# An antibody Fv against a Streptomyces winged helix-turn-helix regulator

The binder covers a largely helical, arginine-rich surface and its neighbouring loops on a winged helix-turn-helix transcriptional regulator from Streptomyces. All structures and binding outcomes described here are computational predictions, not measurements.

Target sequence: MAEYEWQRIARTVEEEIRSGRIPPGGALSSITRMAETYGVADRTIRRALRDLRERGLIETLPHKGSFVVDVLPPVDPPGSGVV

Starting Fv: VH: EVQLVESGGGLVQPGGSLRLSCAASGFDFIEFLMNWVRQAPGKGLEWVGEIGDILDPDTTHYAESVKGRFTISRDDSKNSLYLQMNSLKTEDTAVYYCARDPDILRRRRRPDDDEDPWGQGTTVTVSS VL: DIVMTQTPLSLSVTPGQPASISCKSSQSLNDGDPFIDLNWVLQKPGQSPQRLIYEVSNRFSGVPDRFSGSGSGTDFTLKISRVEAEDVGVYYCMQHFGLSTFGQGTKLEIK

The predicted pose of the binder on its target:
Amino acid sequence: MAEYEWQRIARTVEEEIRSGRIPPGGALSSITRMAETYGVADRTIRRALRDLRERGLIETLPHKGSFVVDVLPPVDPPGSGVV
Amino acid sequence: EVQLVESGGGLVQPGGSLRLSCAASGFDFIEFLMNWVRQAPGKGLEWVGEIGDILDPDTTHYAESVKGRFTISRDDSKNSLYLQMNSLKTEDTAVYYCARDPDILRRRRRPDDDEDPWGQGTTVTVSS
Amino acid sequence: DIVMTQTPLSLSVTPGQPASISCKSSQSLNDGDPFIDLNWVLQKPGQSPQRLIYEVSNRFSGVPDRFSGSGSGTDFTLKISRVEAEDVGVYYCMQHFGLSTFGQGTKLEIK
């Protein structure tokens, strides 16, 4: 099963959110920091965060950062991702 | 329908300053990383710099040739991109284009994702 | 910076004949992602640039299917299966894996 790096990163971050390791209202690391952590280009992190934001797991306040939402959406059905 | 329109070009002396504007329409501007690209007379395309999208709108990167002299900013409430050019040199003479980032990978494809908006360019001439 | 090197820098083609342009990057353009941040750009005489190809091989809207891209690692190719008069211009490869950079350009002329 081919999974793109941005998809794997989005899934990993979602697991951290849903497990509470990044709690509701918690801030995500910067794009640069995440790129270092995952060993990928900034653009790959940007793709992952775009996915998480479009799915409603994080909310972005311009100039402030990205934060875990207060009420998490339901888990997506298997096979709902795209590329 | 997707459009980018540059303005603000002109004639300026070396050491002078100029501010370029880029008006965006027909797409969700805040969602896209934006670029400035220039082309000196008779030369190829040269990337000038970029500014982040909604995730990091204060984050900018520049080509080494302009770093410290040029500043990119965006005003998402006005769908506008700016290039402040200071300490201008004759080698900065070029047509300046704004361009939307070509990265269209996303979970949900939008109708305008396959479009490639570039402006018509605005000419900057740095001459004594 | 990632340097993009194009060959040839100039190409003269009889209408109806194929054309091929090579682009080499100074380092790999991926980090384990199967998508490669490599575009092809055309600038027709007197016009603004327009992107033809994204992610190595995908055509932007309105780009004729006689344009095709291929490649991997550091070696990329743009092919035009049958050159038409409207294809005249300068072709650039461009990467946005790192800070964006363009190749030198390949000028396509009709012979």

Numbering runs sequentially along each chain. Binder residues are labelled heavy or light, and all others belong to the target. Each mutant is built on and compared with the working design, the best so far.

## CDR-H3, CDR-H1 and CDR-L1

The first mutant is heavy Asp103Lys/light Asp31Phe. Heavy Asp103 forms a salt bridge with target Arg47, while light Asp31 rests on Val40 and hydrogen-bonds to Thr44 and the Ala41 backbone. The predicted verdict on binding is strongly unfavorable. The mutant cannot be placed reliably on the target. Repulsion between the lysine and Arg47 is plausible, but the two mutations' effects cannot be separated.

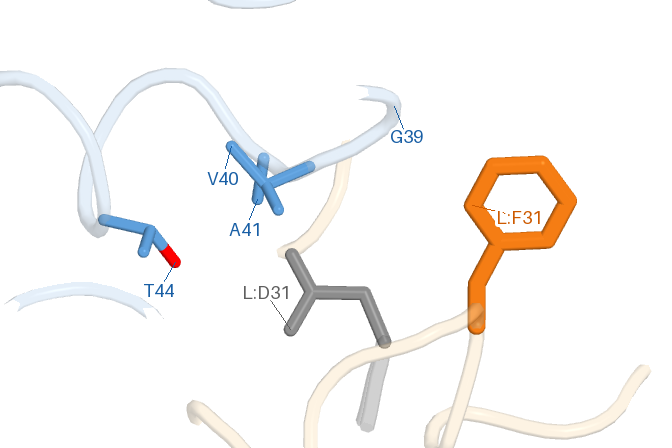
Light Asp31Phe near target Val40, Ala41 and Thr44, with the old side chain gray, the new one orange and target residues blue. The close-ups each come from a single predicted structure, whose polar contacts are dashed; some don't hold up in repeat predictions, and the text doesn't count them.

Heavy Ile30Tyr/Leu105Met changes an isoleucine that grazes target Pro62 and a leucine that lies against Arg47. For binding, the pair is predicted to be harmful. No dependable model of the complex emerges, so contacts cannot explain the loss.

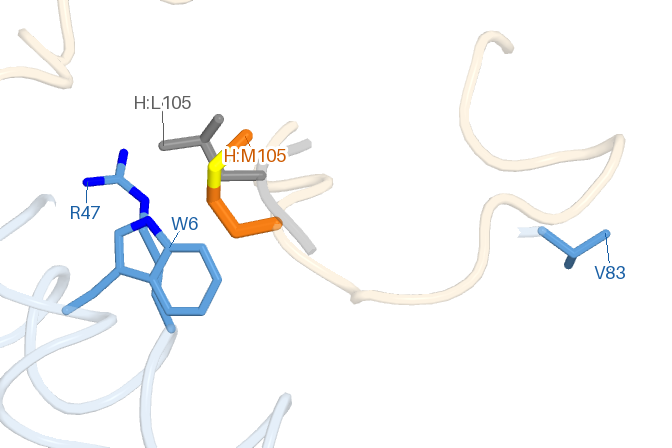
Heavy Leu105Met with target Trp6, Arg47 and Val83.

## Charged side chains of CDR-H2 and CDR-H3

Heavy Asp56Glu lengthens a side chain that contacts target Ile31 and pairs with Arg46. With it, the binder likely ranks below the working design in predicted binding. The glutamate still meets Ile31 but sits near the like-charged Asp42, and both it and heavy Asp53 lack the former salt bridges to Arg46. The shorter acid apparently positions its charge better.

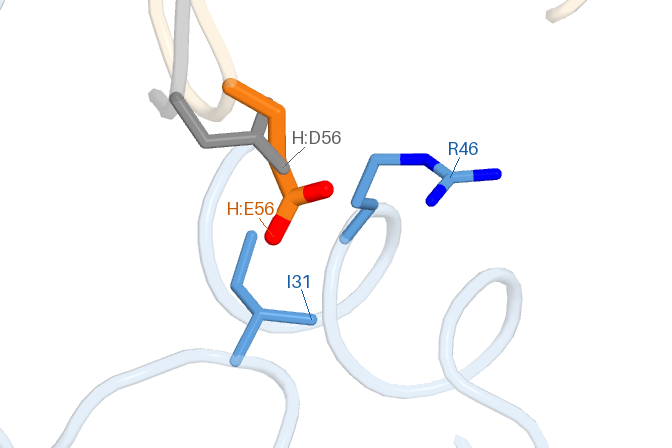
Heavy Asp56Glu with target Ile31 and Arg46.

Heavy Arg107Asn replaces an arginine that pairs with target Asp51 and lies against the positively charged Arg55. The computed verdict is neutral, and the arginine stays. Asparagine makes no lasting target contact, while light Phe35 gains one with Arg47. Losing an attraction and a repulsion together may roughly cancel.

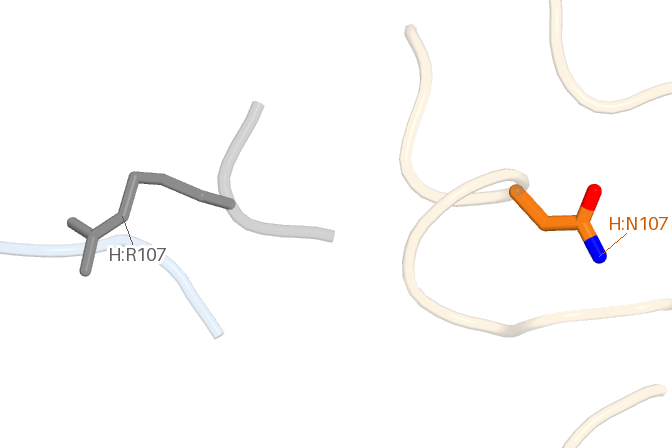
Heavy Arg107Asn, with the old binder laid onto the new pose.

Heavy Asp58Tyr alters a residue that touches and hydrogen-bonds to target His63. The change is modelled as detrimental to binding. Tyrosine keeps the contact without the hydrogen bond, a likely cost. Among other shifts, heavy Pro57 leaves Pro62 and light Asp37 loses its salt bridge to Arg47.

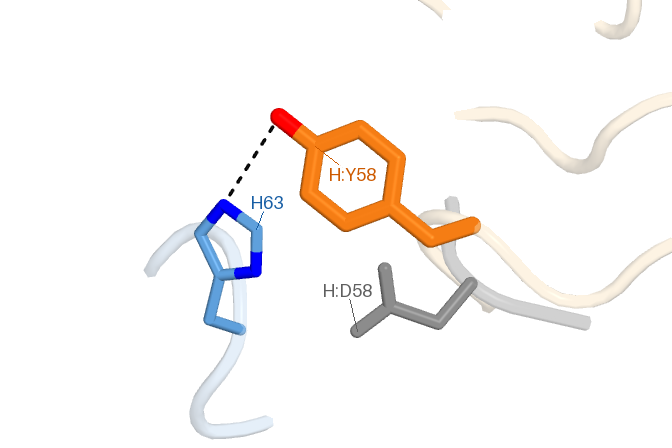
Heavy Asp58Tyr with target His63.

## CDR-L1 and the target's amino terminus

In light Asp31Glu/Pro34Ser, the original aspartate engages target Val40, Ala41 and Thr44, and the proline rests on Tyr4. With this pair, the binder is expected to rank above the working design, and both mutations are carried forward. The glutamate has no persistent target contact in this model, and the serine only brushes Tyr4 and Glu5.

Around them, Arg47 exchanges its salt bridges with light Asp33 and light Asp37 for one with light Glu55, and gains contact with light Phe35. Light Asp37 now meets Arg43. The benefit may come from the loop resettling around these arginines, though neither mutation can be credited alone.

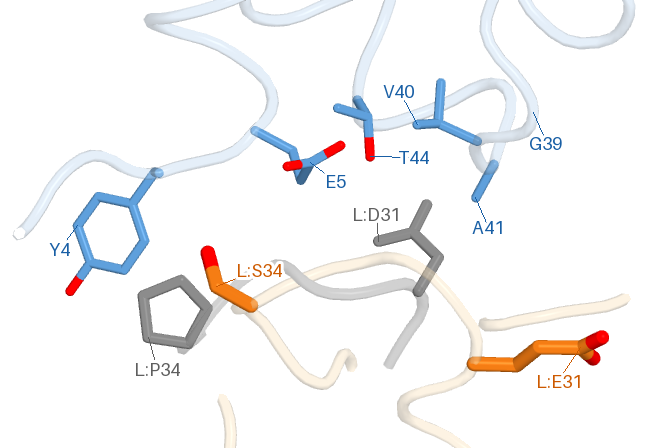
Light Asp31Glu/Pro34Ser with target Tyr4, Glu5, Val40, Ala41 and Thr44.

## Along the arginine-rich helix

Heavy Leu55Pro replaces a leucine nestled against target Ile31, Arg46 and Leu49. The predicted verdict is strongly unfavorable. No reliable binding arrangement is found. Proline probably removes hydrophobic contact and also constrains the CDR-H2 backbone.

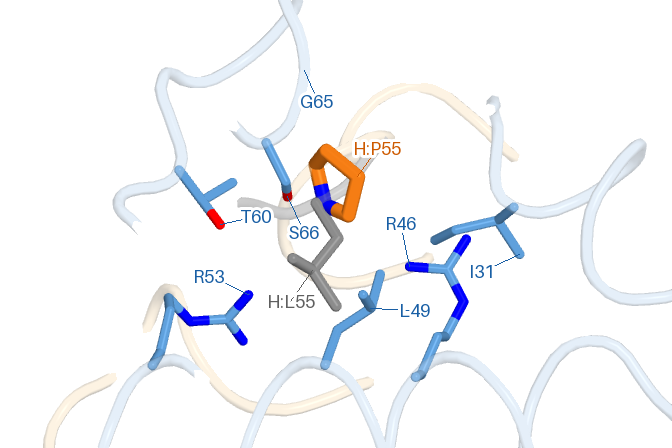
Heavy Leu55Pro with target residues including Ile31, Arg46 and Leu49.

Light Asp37Thr removes an acid that now lies against target Arg43 and forms a salt bridge with it. For binding, the mutation is computed to be inconsequential, and it is not kept. Threonine only skims Arg47, which suggests that this salt bridge is dispensable.

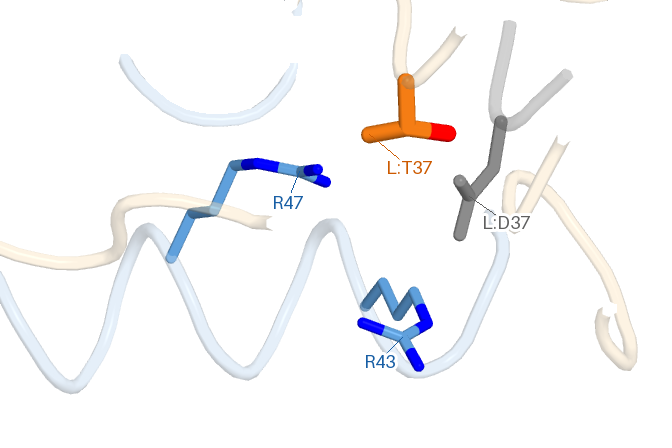
Light Asp37Thr with target Arg43 and Arg47.

Heavy Asp103Leu changes a residue that now has salt bridges to target Arg43 and Arg47 and a backbone hydrogen bond with Arg50. The mutant is predicted to rank alongside the working design, which stays unchanged. Leucine lies against Arg43 and Arg46, so contact with their aliphatic stems may offset the lost polar interactions.

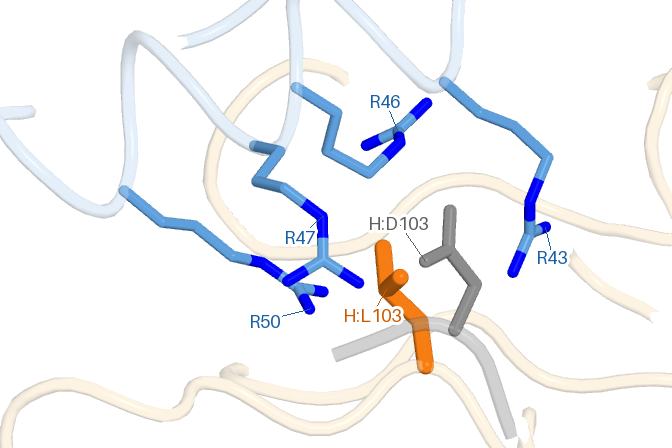
Heavy Asp103Leu with target Arg43, Arg46, Arg47 and Arg50.

## CDR-H1 and CDR-L3

Heavy Ile30Tyr, this time alone, replaces the isoleucine that grazes target Pro62. The computed verdict is unfavorable. Tyrosine only just reaches Arg53, and heavy Pro57 loses contact with Pro62, although CDR-H3 gains contacts. The larger ring may shift this edge of the interface, and it could account for the earlier loss with heavy Ile30Tyr/Leu105Met.

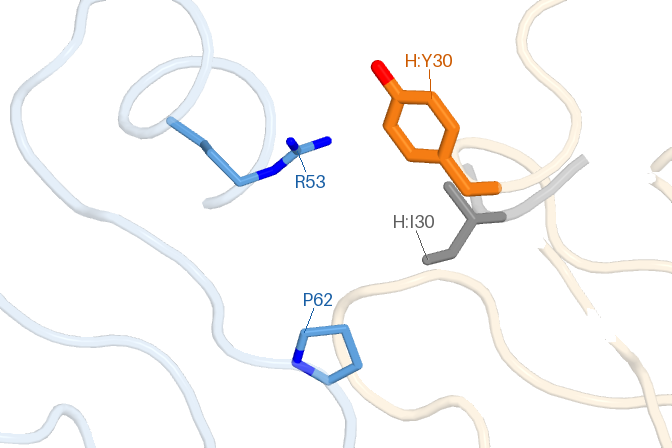
Heavy Ile30Tyr with target Arg53 and Pro62.

Light His96Ile replaces a histidine that lies against target Arg43 and hydrogen-bonds to it. For binding, the mutation is predicted to be beneficial, and it joins the working design. Isoleucine keeps the contact, with a backbone hydrogen bond that needs no polar side chain. Light Asp37 regains its salt bridge to Arg47, while some packing elsewhere is lost. A branched aliphatic group may suit the stem of Arg43 better.

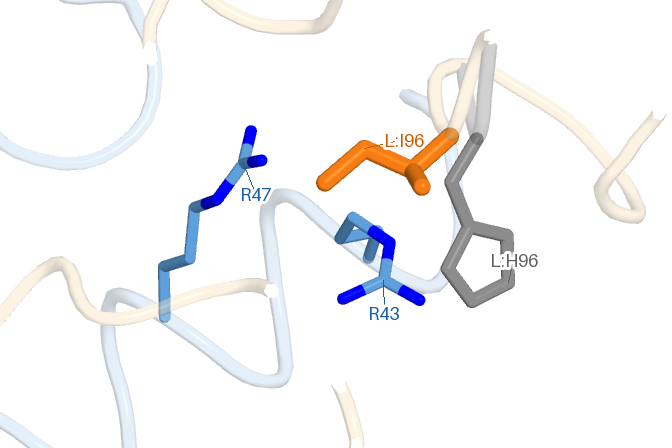
Light His96Ile with target Arg43 and Arg47, the old binder laid onto the new pose.

## CDR-H2 and the acids facing Arg47

Heavy Pro57Arg/Asp103Trp changes a proline touching target His63 and an aspartate now paired with Arg43, Arg47 and Arg50. With both, the binder is expected to rank far below the working design. The complex is too uncertain for contacts to be read. Added positive charge near a basic surface, tryptophan's bulk or a loosened loop could each contribute.

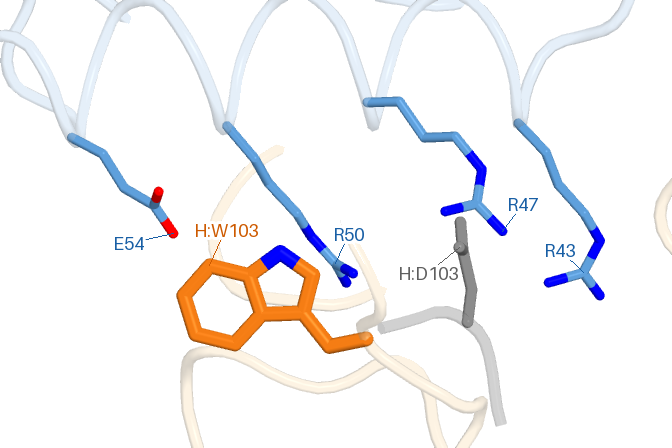
Heavy Asp103Trp with target Arg43, Arg47, Arg50 and Glu54.

Heavy Leu55Phe enlarges the side chain that meets target Ile31, Arg46 and Leu49. The predicted verdict is favorable, and the mutation is adopted. Phenylalanine keeps Ile31 and Leu49 and trades Arg46 for Arg50, Arg53 and Thr60. Heavy Glu31 takes over a salt bridge to Arg50 from heavy Asp103, and CDR-H2 recovers contacts with Pro62 and His63. The ring appears to fill this partly hydrophobic patch more completely.

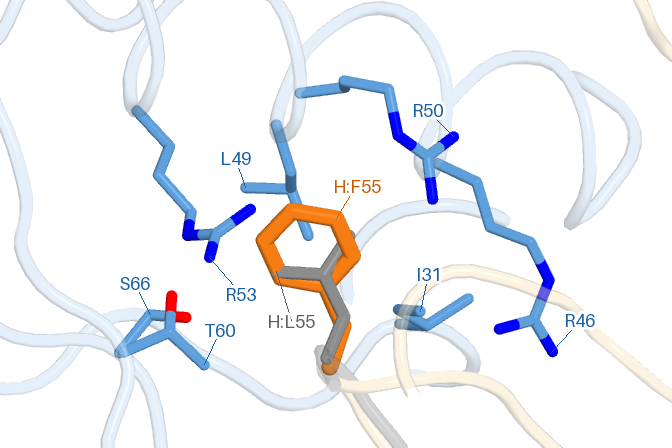
Heavy Leu55Phe with target residues including Ile31, Leu49, Arg50, Arg53 and Thr60.

Heavy Phe55Tyr/Pro57Tyr adds a hydroxyl to that ring and replaces the proline resting on target Pro62 and His63. For binding, the pair is modelled as severely harmful. Heavy Tyr55 lacks the Ile31 and Arg50 contacts, heavy Tyr57 keeps only His63, and heavy Glu31 loses its hold on Arg50. The hydroxyl may fit poorly in a nonpolar site, or the loop may need its proline; this mutant cannot distinguish the two.

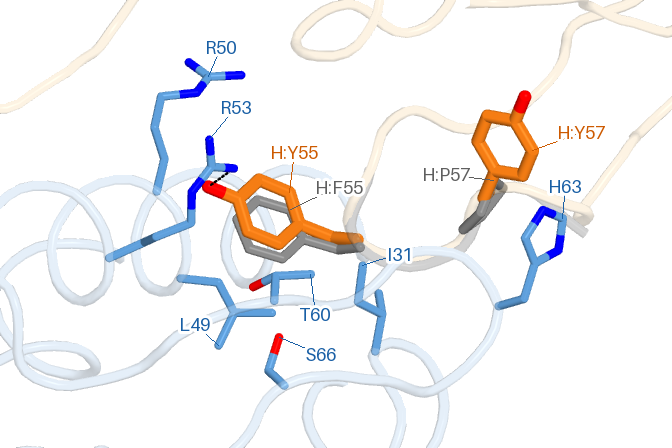
Heavy Phe55Tyr/Pro57Tyr with target residues including Ile31, Leu49, Arg50 and His63.

Light Asp37Glu extends the acid now paired with target Arg47. The mutant is predicted to bind about as well as the working design and is not adopted. Glutamate keeps the salt bridge and also touches Arg43, while heavy Arg107 loses both its attraction to Asp51 and its repulsion from Arg55. As with threonine, the position seems tolerant.

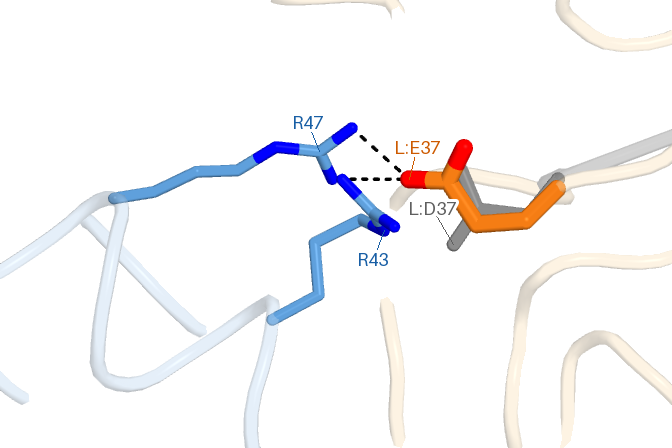
Light Asp37Glu with target Arg43 and Arg47.

## The interface as a whole

The best design carries heavy Leu55Phe and light Asp31Glu/Pro34Ser/His96Ile. It is predicted to bind far better than the starting Fv, and its interface is modelled with confidence. In this model, light Glu31 contacts target Glu5 and hydrogen-bonds to Thr44.

Final Fv: VH: EVQLVESGGGLVQPGGSLRLSCAASGFDFIEFLMNWVRQAPGKGLEWVGEIGDIFDPDTTHYAESVKGRFTISRDDSKNSLYLQMNSLKTEDTAVYYCARDPDILRRRRRPDDDEDPWGQGTTVTVSS VL: DIVMTQTPLSLSVTPGQPASISCKSSQSLNEGDSFIDLNWVLQKPGQSPQRLIYEVSNRFSGVPDRFSGSGSGTDFTLKISRVEAEDVGVYYCMQIFGLSTFGQGTKLEIK

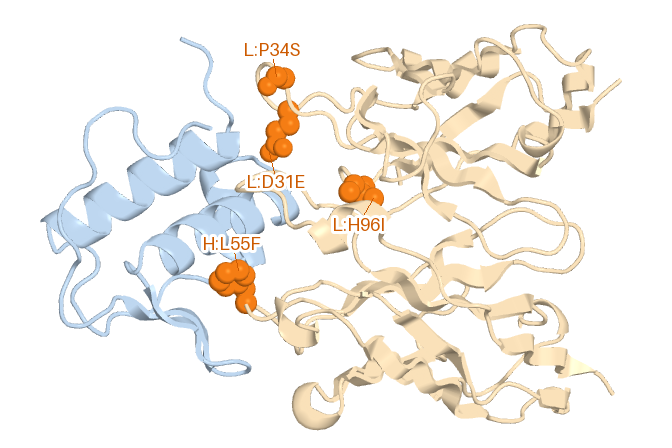
The final complex, with the target pale blue, the binder pale orange and side chains that differ from the start as orange spheres.

The predictions favor a binder that combines acids facing the target's arginines with well-fitted nonpolar side chains. Heavy Glu31, Asp53 and Asp56 meet target Arg46, Arg50 and Arg53, while heavy Asp101, heavy Asp103 and light Asp37 meet Arg43 and Arg47. Aspartate is preferred over glutamate at heavy 56, and over tyrosine at heavy 58 beside His63. Not every charge is needed: heavy 103, heavy 107 and light 37 each tolerate an uncharged replacement.

For packing, the predictions favor phenylalanine at heavy 55 against Ile31 and Leu49, and isoleucine at light 96 against Arg43. Light Glu31 and light Ser34 are favored as a pair. Proline at heavy 55 and tyrosine at heavy 30 are disfavored on their own. Lysine or tryptophan at heavy 103, tyrosine at heavy 55, phenylalanine at light 31 and replacements of heavy Pro57 also warrant caution, though the evidence against them comes only from double mutants.